Q: The target is the anti-sigma F factor antagonist from Clostridiaceae, possibly just one domain of it: MRLNLKTINKTLVITVFGDIDHHSSDEMRERIDRFIDNHSIRNIIFDFTNVNFMDSAGIGVIIGRYRKVSDMDGKVAIVNSRLHVKKLLEISGVHKIVGMYEEMDTAITEM

The starting nanobody, numbered sequentially along its chain, is: QVQLVESGGGLVQAGGSLRLSCAASGFTDDIVVIYWYRQAPGKEREWVAAITTILGSTEYADSVKGRFTISRDNAKNTVYLQMNSLKPEDTAVYYCYVRTPRAYWGQGTQVTVSA

Folding the sequences together gives this model.
Amino acid sequence: MRLNLKTINKTLVITVFGDIDHHSSDEMRERIDRFIDNHSIRNIIFDFTNVNFMDSAGIGVIIGRYRKVSDMDGKVAIVNSRLHVKKLLEISGVHKIVGMYEEMDTAITEM
Amino acid sequence: QVQLVESGGGLVQAGGSLRLSCAASGFTDDIVVIYWYRQAPGKEREWVAAITTILGSTEYADSVKGRFTISRDNAKNTVYLQMNSLKPEDTAVYYCYVRTPRAYWGQGTQVTVSA
């Protein structure tokens, strides 16, 4: 699993390459939280274009970062999730608290 | 009426264990995630743990990983926080918290860990 972290204004864009599971989720938590601690971040976009698989550990990563930004009325969005990842997000109920979009430009406009 | 009710707090020696409970009732919107927060005297309120209501996915603050376990009893609509290997720095009022469009806090339960 690889991460690319960048900012657009106060929005952190997290691009994930590979699988999100118990093995990779600890690295995700550590790197994302370190980046947030060192930058002025209000909103988060997860770009899942290149995510082939995600399990319940990925849900934990999402809700943890949702909690961090929601205290500041920040938003979380997910972009380009594949069908099986989208179904996991829906079954978990996370789609009710984060935005889900087909395109990055749409997600940025909604932030 | 929306209610979040914590229980299970108390006085315990360092190294001991407690189990906190949070009963949620009266919500008209679906609850997606339930959180535990704590606030020590003179400190900012800090997040402790979270659990999703459907899949039971969990998340923990670094300070409690490996010592605390959040869980949910589907039959009782209750969320628990099992706190093991307690330290004096875990002394705080513990709150459960739900965020829908509005924020809902419980009244809190006191946990005191003596040296």

A: All structures and binding outcomes here are computed predictions, with no affinity measurements behind them.

Q: The first candidate makes two changes in the nanobody: Thr52→Val in CDR2, where the threonine rests on the target's Ile63, and Arg102→Gly in CDR3, where the arginine has no lasting contact. What happens?

A: The pair is predicted to improve binding, and both changes carry forward. Val52 touches the target's Ile59 as well as Ile63, while Gly102 stays uninvolved. Nearby contacts shift, and the binder's Arg99 loses a salt bridge to the target's Asp73. Trading a hydroxyl for a methyl plausibly suits the two isoleucines, but neither change can be credited alone.

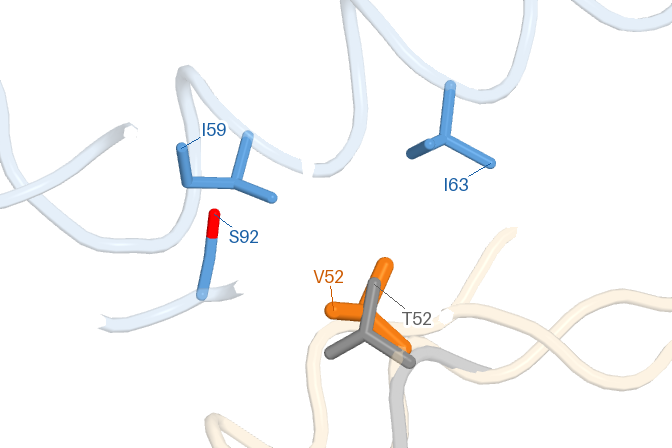
Thr52→Val beside Ile59, Ile63 and Ser92, with the old side chain gray, the new one orange and target residues blue. Each close-up shows one of several predicted models, with close polar atoms joined by dashes; the text counts only contacts that most of the models share.

Q: Ser57 in CDR2 hydrogen-bonds to the backbone of the target's Ser56 and lies against its Ile59. What does Ser57→Leu do?

A: It ranks far worse than the best design so far and is dropped. Leucine keeps the Ile59 contact but loses the hydrogen bond, and the binder's Glu59 no longer packs against the target's Arg29. The larger side chain may be crowding the loop out of position.

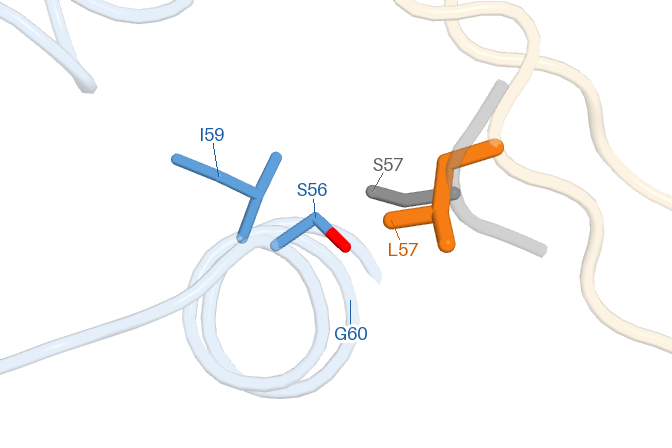
Ser57→Leu with the target's Ser56, Ile59 and Gly60.

Q: And Tyr35→Phe in CDR1, where the tyrosine meets the target's Ile63 and Arg67?

A: This is predicted to boost binding, and it is kept. Phenylalanine holds those contacts and adds the target's Tyr66. The ring probably settles more easily against this patch without a hydroxyl to accommodate.

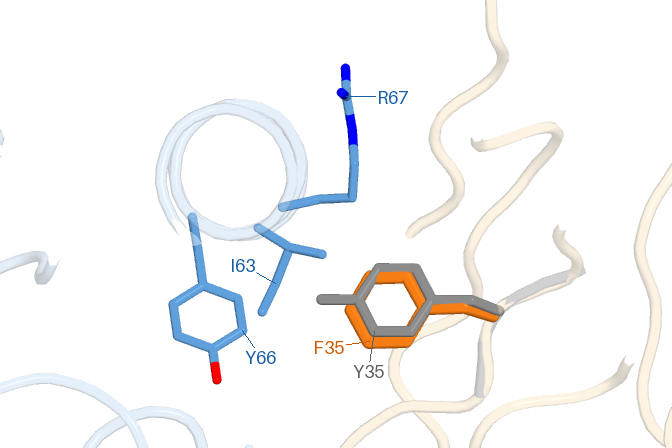
Tyr35→Phe with the target's Ile63, Tyr66 and Arg67.

Q: Val32 in CDR1 sits against the target's Gly93, Lys96 and Ile97. How does Val32→His fare?

A: Predicted binding is greatly diminished, so valine stays. Histidine still reaches Gly93 and Lys96 but loses Ile97, and the binder's framework Tyr37 parts from the target's Arg67. A bigger, polar ring seems a poor substitute for a compact hydrophobic group here.

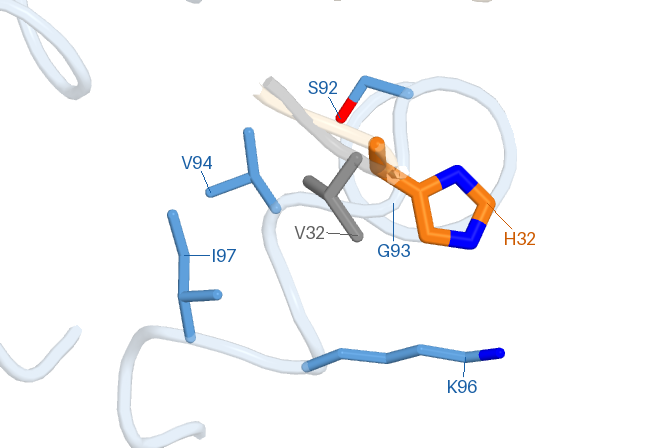
Val32→His with the target's Gly93, Lys96 and Ile97.

Q: What about Phe35→Leu with Thr58→Leu? Phe35 covers the target's Ile63, Tyr66 and Arg67, while Thr58 in CDR2 only grazes its Arg29.

A: Together they rank much worse and are discarded. Leu35 retains only Arg67, Leu58 finds no stable partner, and the binder's Tyr37 loses Arg67. Losing the broad aromatic face is the likelier cause, though the changes are not separated.

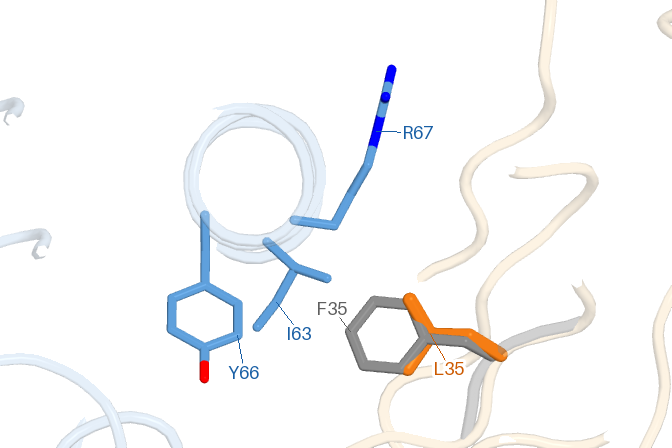
Phe35→Leu with the target's Ile63, Tyr66 and Arg67.

Q: Ile34 in CDR1 makes no consistent contact with the target. What comes of Ile34→Val?

A: It is predicted to improve binding and joins the best design so far. Valine makes no consistent contact either, so the contacts do not explain the gain. An effect on the nanobody's internal packing is possible.

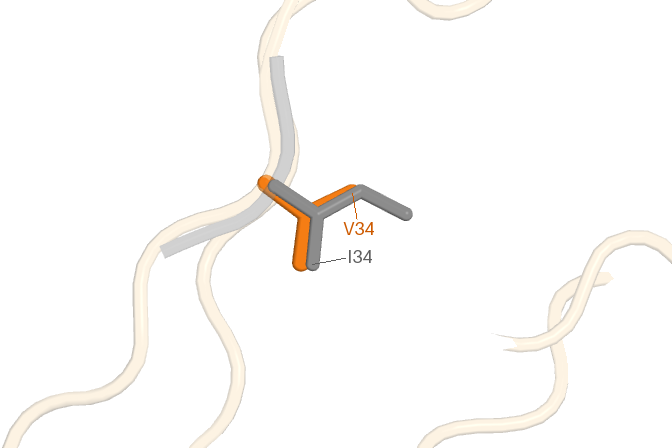
Ile34→Val, with no target residue near enough to draw.

Q: The binder's Glu59, in CDR2, forms salt bridges with the target's Arg29 and Arg65 and lies against Gly60 and Gly64. What follows from Glu59→Tyr?

A: The candidate ranks far worse and is set aside. Tyrosine touches Gly60 and hydrogen-bonds to the backbone of the target's Ser56, but the salt bridges vanish, as does the binder's Ser57 hydrogen bond. A neutral ring apparently cannot replace a negative charge beside these arginines.

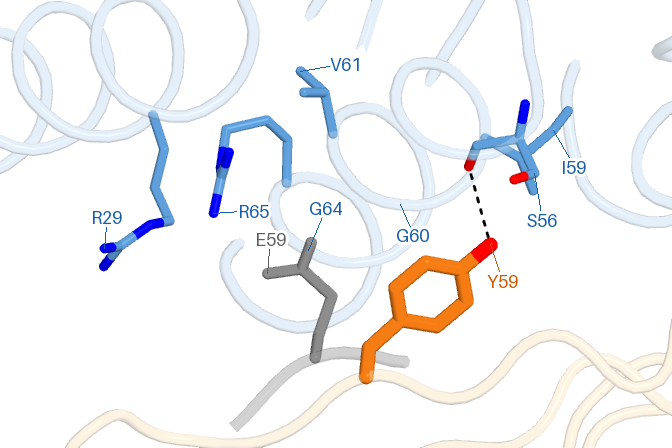
Glu59→Tyr with the target's Arg29, Ser56, Gly60 and Arg65.

Q: And Glu59→Ile, replacing that same salt-bridging glutamate?

A: This too is predicted to impair binding severely, so glutamate remains. Isoleucine touches the target's Gly60 and Ile63, while the binder's Tyr37, Val52 and Ser57 each lose packing. Two differently shaped neutral residues faring so poorly points to the charge as what matters.

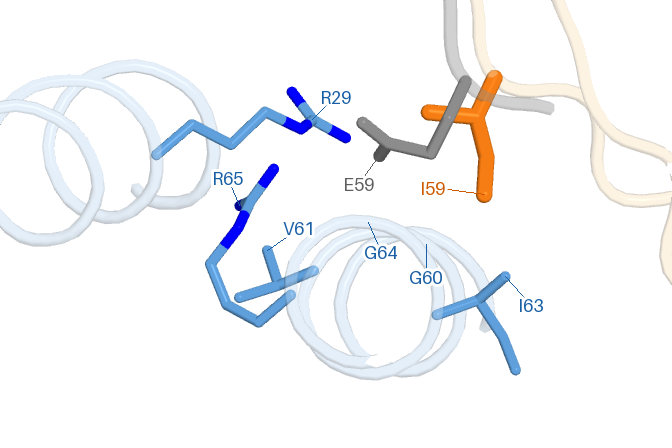
Glu59→Ile with the target's Arg29, Gly60, Ile63 and Arg65.

Q: Next is Val33→Thr in CDR1 with Thr100→Met in CDR3. Val33 just brushes the target's Ile63 and Ile97, and Thr100 brushes Ile97. What is the result?

A: The combination ranks much worse and is not kept. Both new residues remain marginal contacts, and the binder's Arg99 even gains packing on the target's Tyr66. The contacts offer no clear explanation, and either change could be responsible.

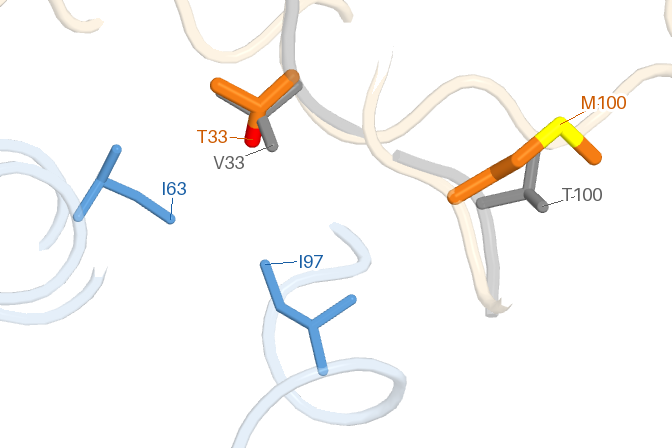
Val33→Thr and Thr100→Met with the target's Ile63 and Ile97.

Q: Leu55 in CDR2 leans on the target's Leu88 and Ser92. What does Leu55→Val bring?

A: It is predicted to boost binding and carries forward. Valine gives up Leu88, keeps Ser92 and picks up the target's Ser56 and Ile59. The shorter, branched side chain may let the loop nestle closer to the helix bearing those two residues.

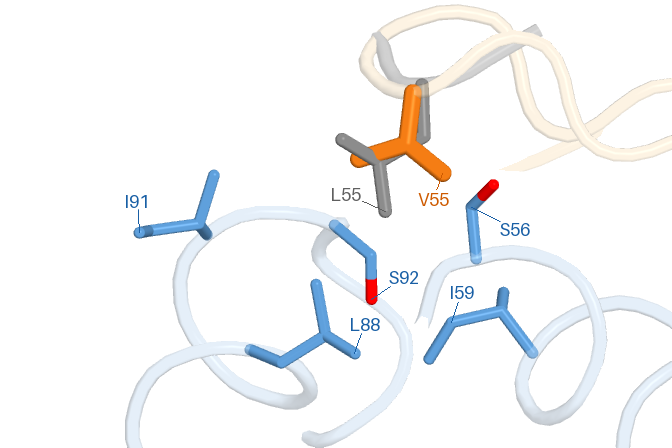
Leu55→Val with the target's Ser56, Ile59, Leu88 and Ser92.

Q: How about Ser57→Pro, given the serine's hydrogen bond to the target's Ser56 backbone and its contact with Ile59?

A: It ranks about the same, and serine is retained. Proline packs against Ser56 without the hydrogen bond. Elsewhere, the binder's Val32 and Ile54 lose some contacts while Val33 and Arg99 gain others. The hydrogen bond therefore looks dispensable, and leucine's earlier trouble more likely reflects its bulk.

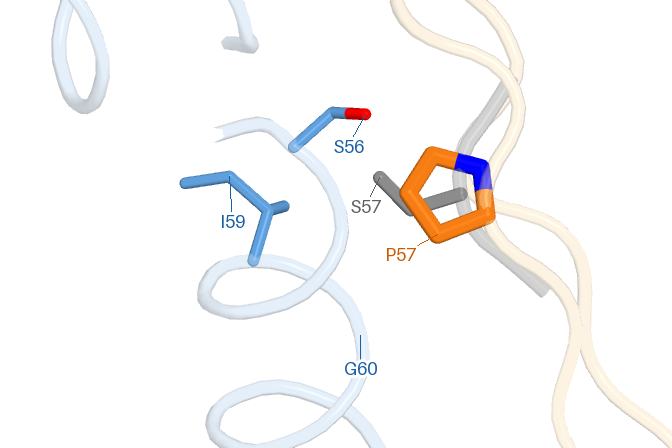
Ser57→Pro with the target's Ser56, Ile59 and Gly60.

Q: Now Val32→His comes with Ile54→Phe in CDR2. Val32 touches the target's Gly93, Val94, Lys96 and Ile97, and Ile54 touches its Ile91 and Ser92. How do they do?

A: They are predicted to diminish binding sharply, and neither is adopted. His32 gains a hydrogen bond to Lys96 but loses Val94 and Ile97, while Phe54 keeps only Ser92. Lost hydrophobic packing probably outweighs the new bond. Since histidine already fared badly alone, this says little about Phe54.

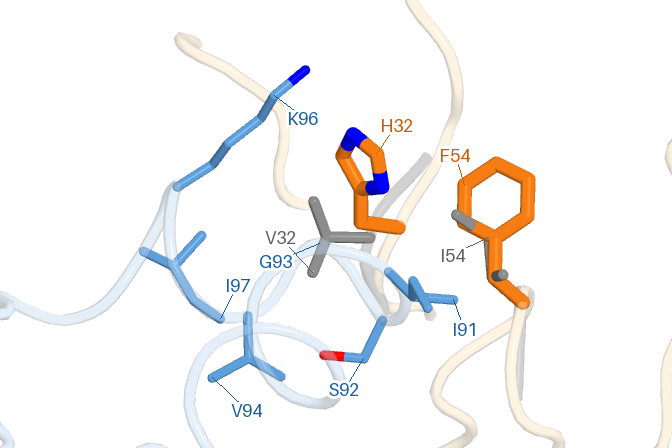
Val32→His and Ile54→Phe with the target's Ile91, Ser92, Val94, Lys96 and Ile97.

Q: What if Phe35→Tyr restores the starting residue, where phenylalanine spans the target's Ile63, Tyr66 and Arg67?

A: That ranks far worse, so phenylalanine stays. Tyrosine holds only Arg67. This supports the idea that the hydroxyl keeps the ring from seating against Ile63 and Tyr66.

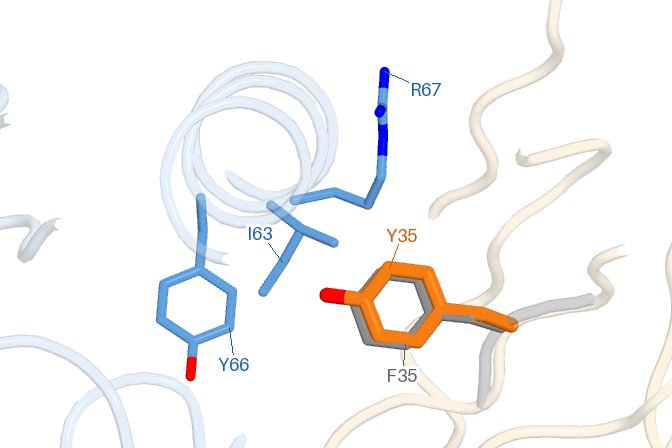
Phe35→Tyr with the target's Ile63, Tyr66 and Arg67.

Q: Val52 contacts the target's Ile59 and Ile63, and Val55 its Ser56, Ile59 and Ser92. What happens with Val52→Tyr plus Val55→Leu?

A: The pair is predicted to impair binding heavily and is dropped. No reliable binding arrangement emerges, so new contacts cannot be described. Leu55 was accommodated in earlier designs, which makes the bulky Tyr52 the stronger suspect, though it is not tried alone.

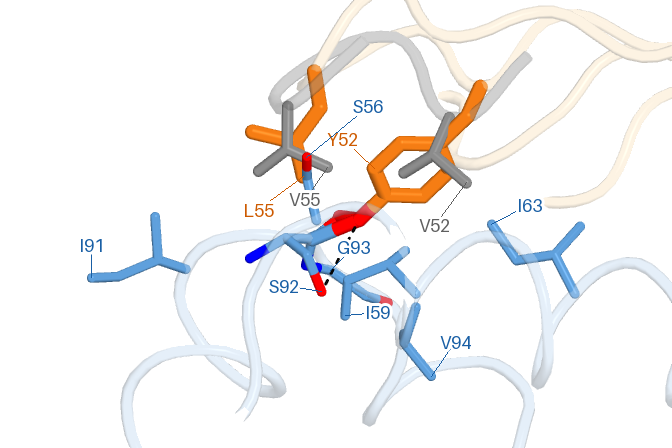
Val52→Tyr and Val55→Leu with the target's Ser56, Ile59, Ile63 and Ser92.

Q: Arg99 in CDR3 now hydrogen-bonds to the target's Tyr66. What does Arg99→Ala do?

A: Predicted binding is greatly diminished, and arginine is kept. Alanine scarcely reaches Tyr66, and the binder's Val55 loses the target's Ser56. Arginine's length and hydrogen-bonding tip probably help secure this edge of the interface.

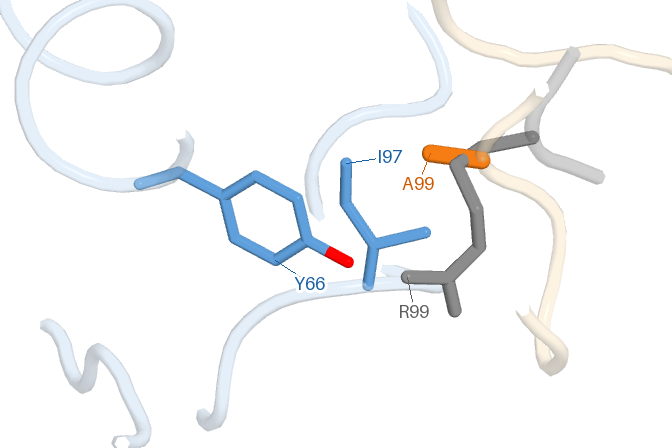
Arg99→Ala with the target's Tyr66 and Ile97.

Q: And Val33→Leu with Phe35→Asn? Val33 only skims the target's Ile63 and Ile97, whereas Phe35 lies on its Ile63, Tyr66 and Arg67.

A: This candidate ranks much worse and is not carried forward. Leu33 packs against Ile63, Tyr66 and Ile97, but Asn35 hardly touches even Arg67, which the binder's Tyr37 also loses. The added packing seemingly cannot make up for the missing ring, although the two effects are not isolated.

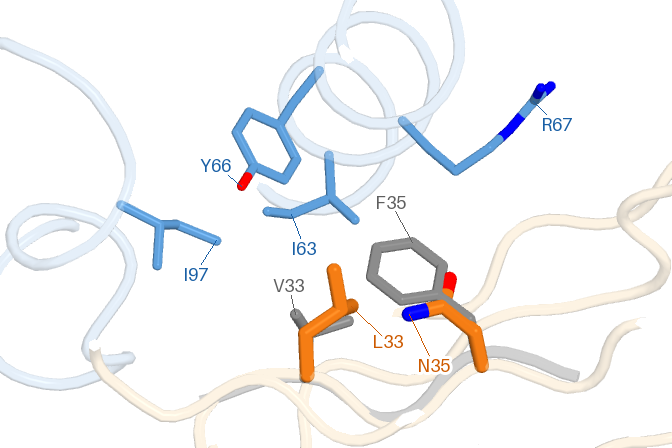
Val33→Leu and Phe35→Asn with the target's Ile63, Tyr66, Arg67 and Ile97.

Q: What about Val52→Arg, where valine sits against the target's Ile59 and Ile63?

A: It is predicted to impair binding severely, so valine remains. The complex cannot be modelled with confidence. A long, charged side chain would probably be both cramped and poorly solvated against these isoleucines.

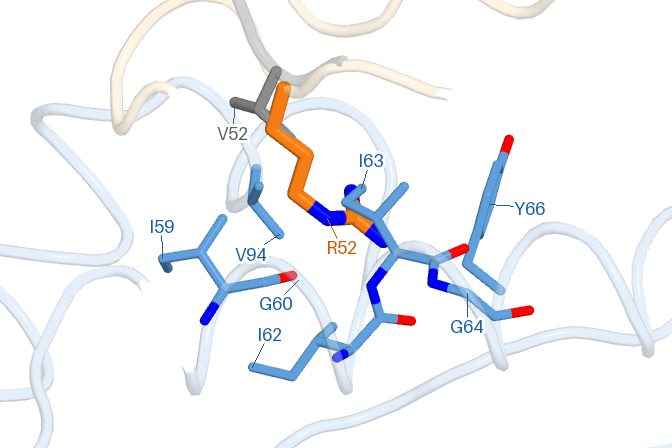
Val52→Arg, laid onto the earlier design's pose, with the target's Ile59, Ile63 and Val94.

Q: How does Val33→Trp with Val55→Ser fare? Val33 lightly touches the target's Ile63 and Ile97, and Val55 rests on its Ser56, Ile59 and Ser92.

A: The two rank far worse and are discarded, with no dependable placement on the target. Tryptophan may be too large, or serine may sacrifice useful hydrophobic contact, but their effects cannot be told apart.

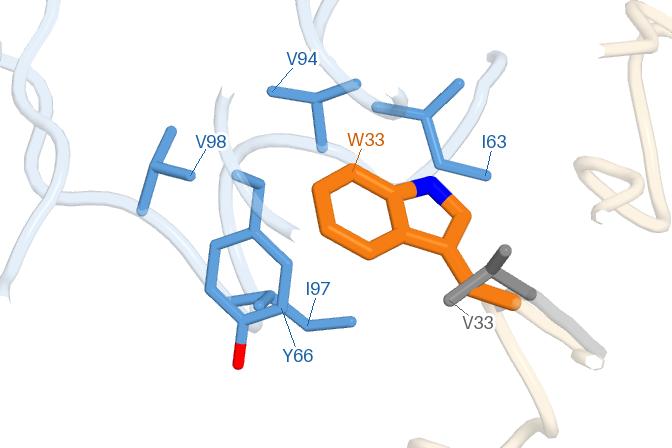
Val33→Trp with the target's Ile63, Tyr66, Val94 and Ile97.

Q: Which design is best overall?

A: The one carrying Ile34→Val, Tyr35→Phe, Thr52→Val, Leu55→Val and Arg102→Gly. It ranks far better than the start, and its interface is predicted with confidence. Its sequence is: QVQLVESGGGLVQAGGSLRLSCAASGFTDDIVVVFWYRQAPGKEREWVAAIVTIVGSTEYADSVKGRFTISRDNAKNTVYLQMNSLKPEDTAVYYCYVRTPGAYWGQGTQVTVSA

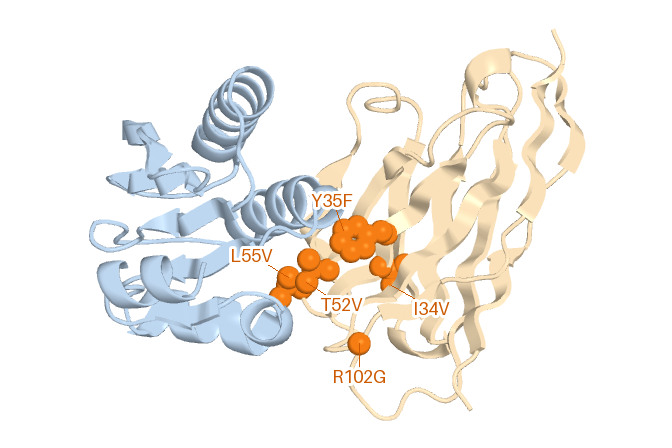
The final complex, with the target pale blue, the binder pale orange and side chains that differ from the start as orange spheres.

Q: What does this target want from a binder?

A: The predictions favor compact hydrophobic side chains against its helices: the binder's Val52 on the target's Ile59 and Ile63, Val55 on Ser56, Ile59 and Ser92, and Val32 on Gly93, Val94, Lys96 and Ile97. They favor phenylalanine at binder position 35, spanning the target's Ile63, Tyr66 and Arg67. The binder's Tyr37 and Trp47 also rest on Arg67, though neither is varied.

Among polar contacts, they favor the binder's Glu59 paired with the target's Arg29 and Arg65, and the binder's Arg99 reaching the target's Tyr66. Binder position 57 appears to need something small, with serine and proline about equal, and valine is preferred to isoleucine at 34 for reasons the contacts do not show.

They disfavor bulk or charge at binder position 52, histidine at 32, leucine at 57, a hydroxyl on the ring at 35, a neutral residue at 59 and alanine at 99. Candidates that remove the ring at 35 or alter Val33 also rank poorly, though always with a second change present.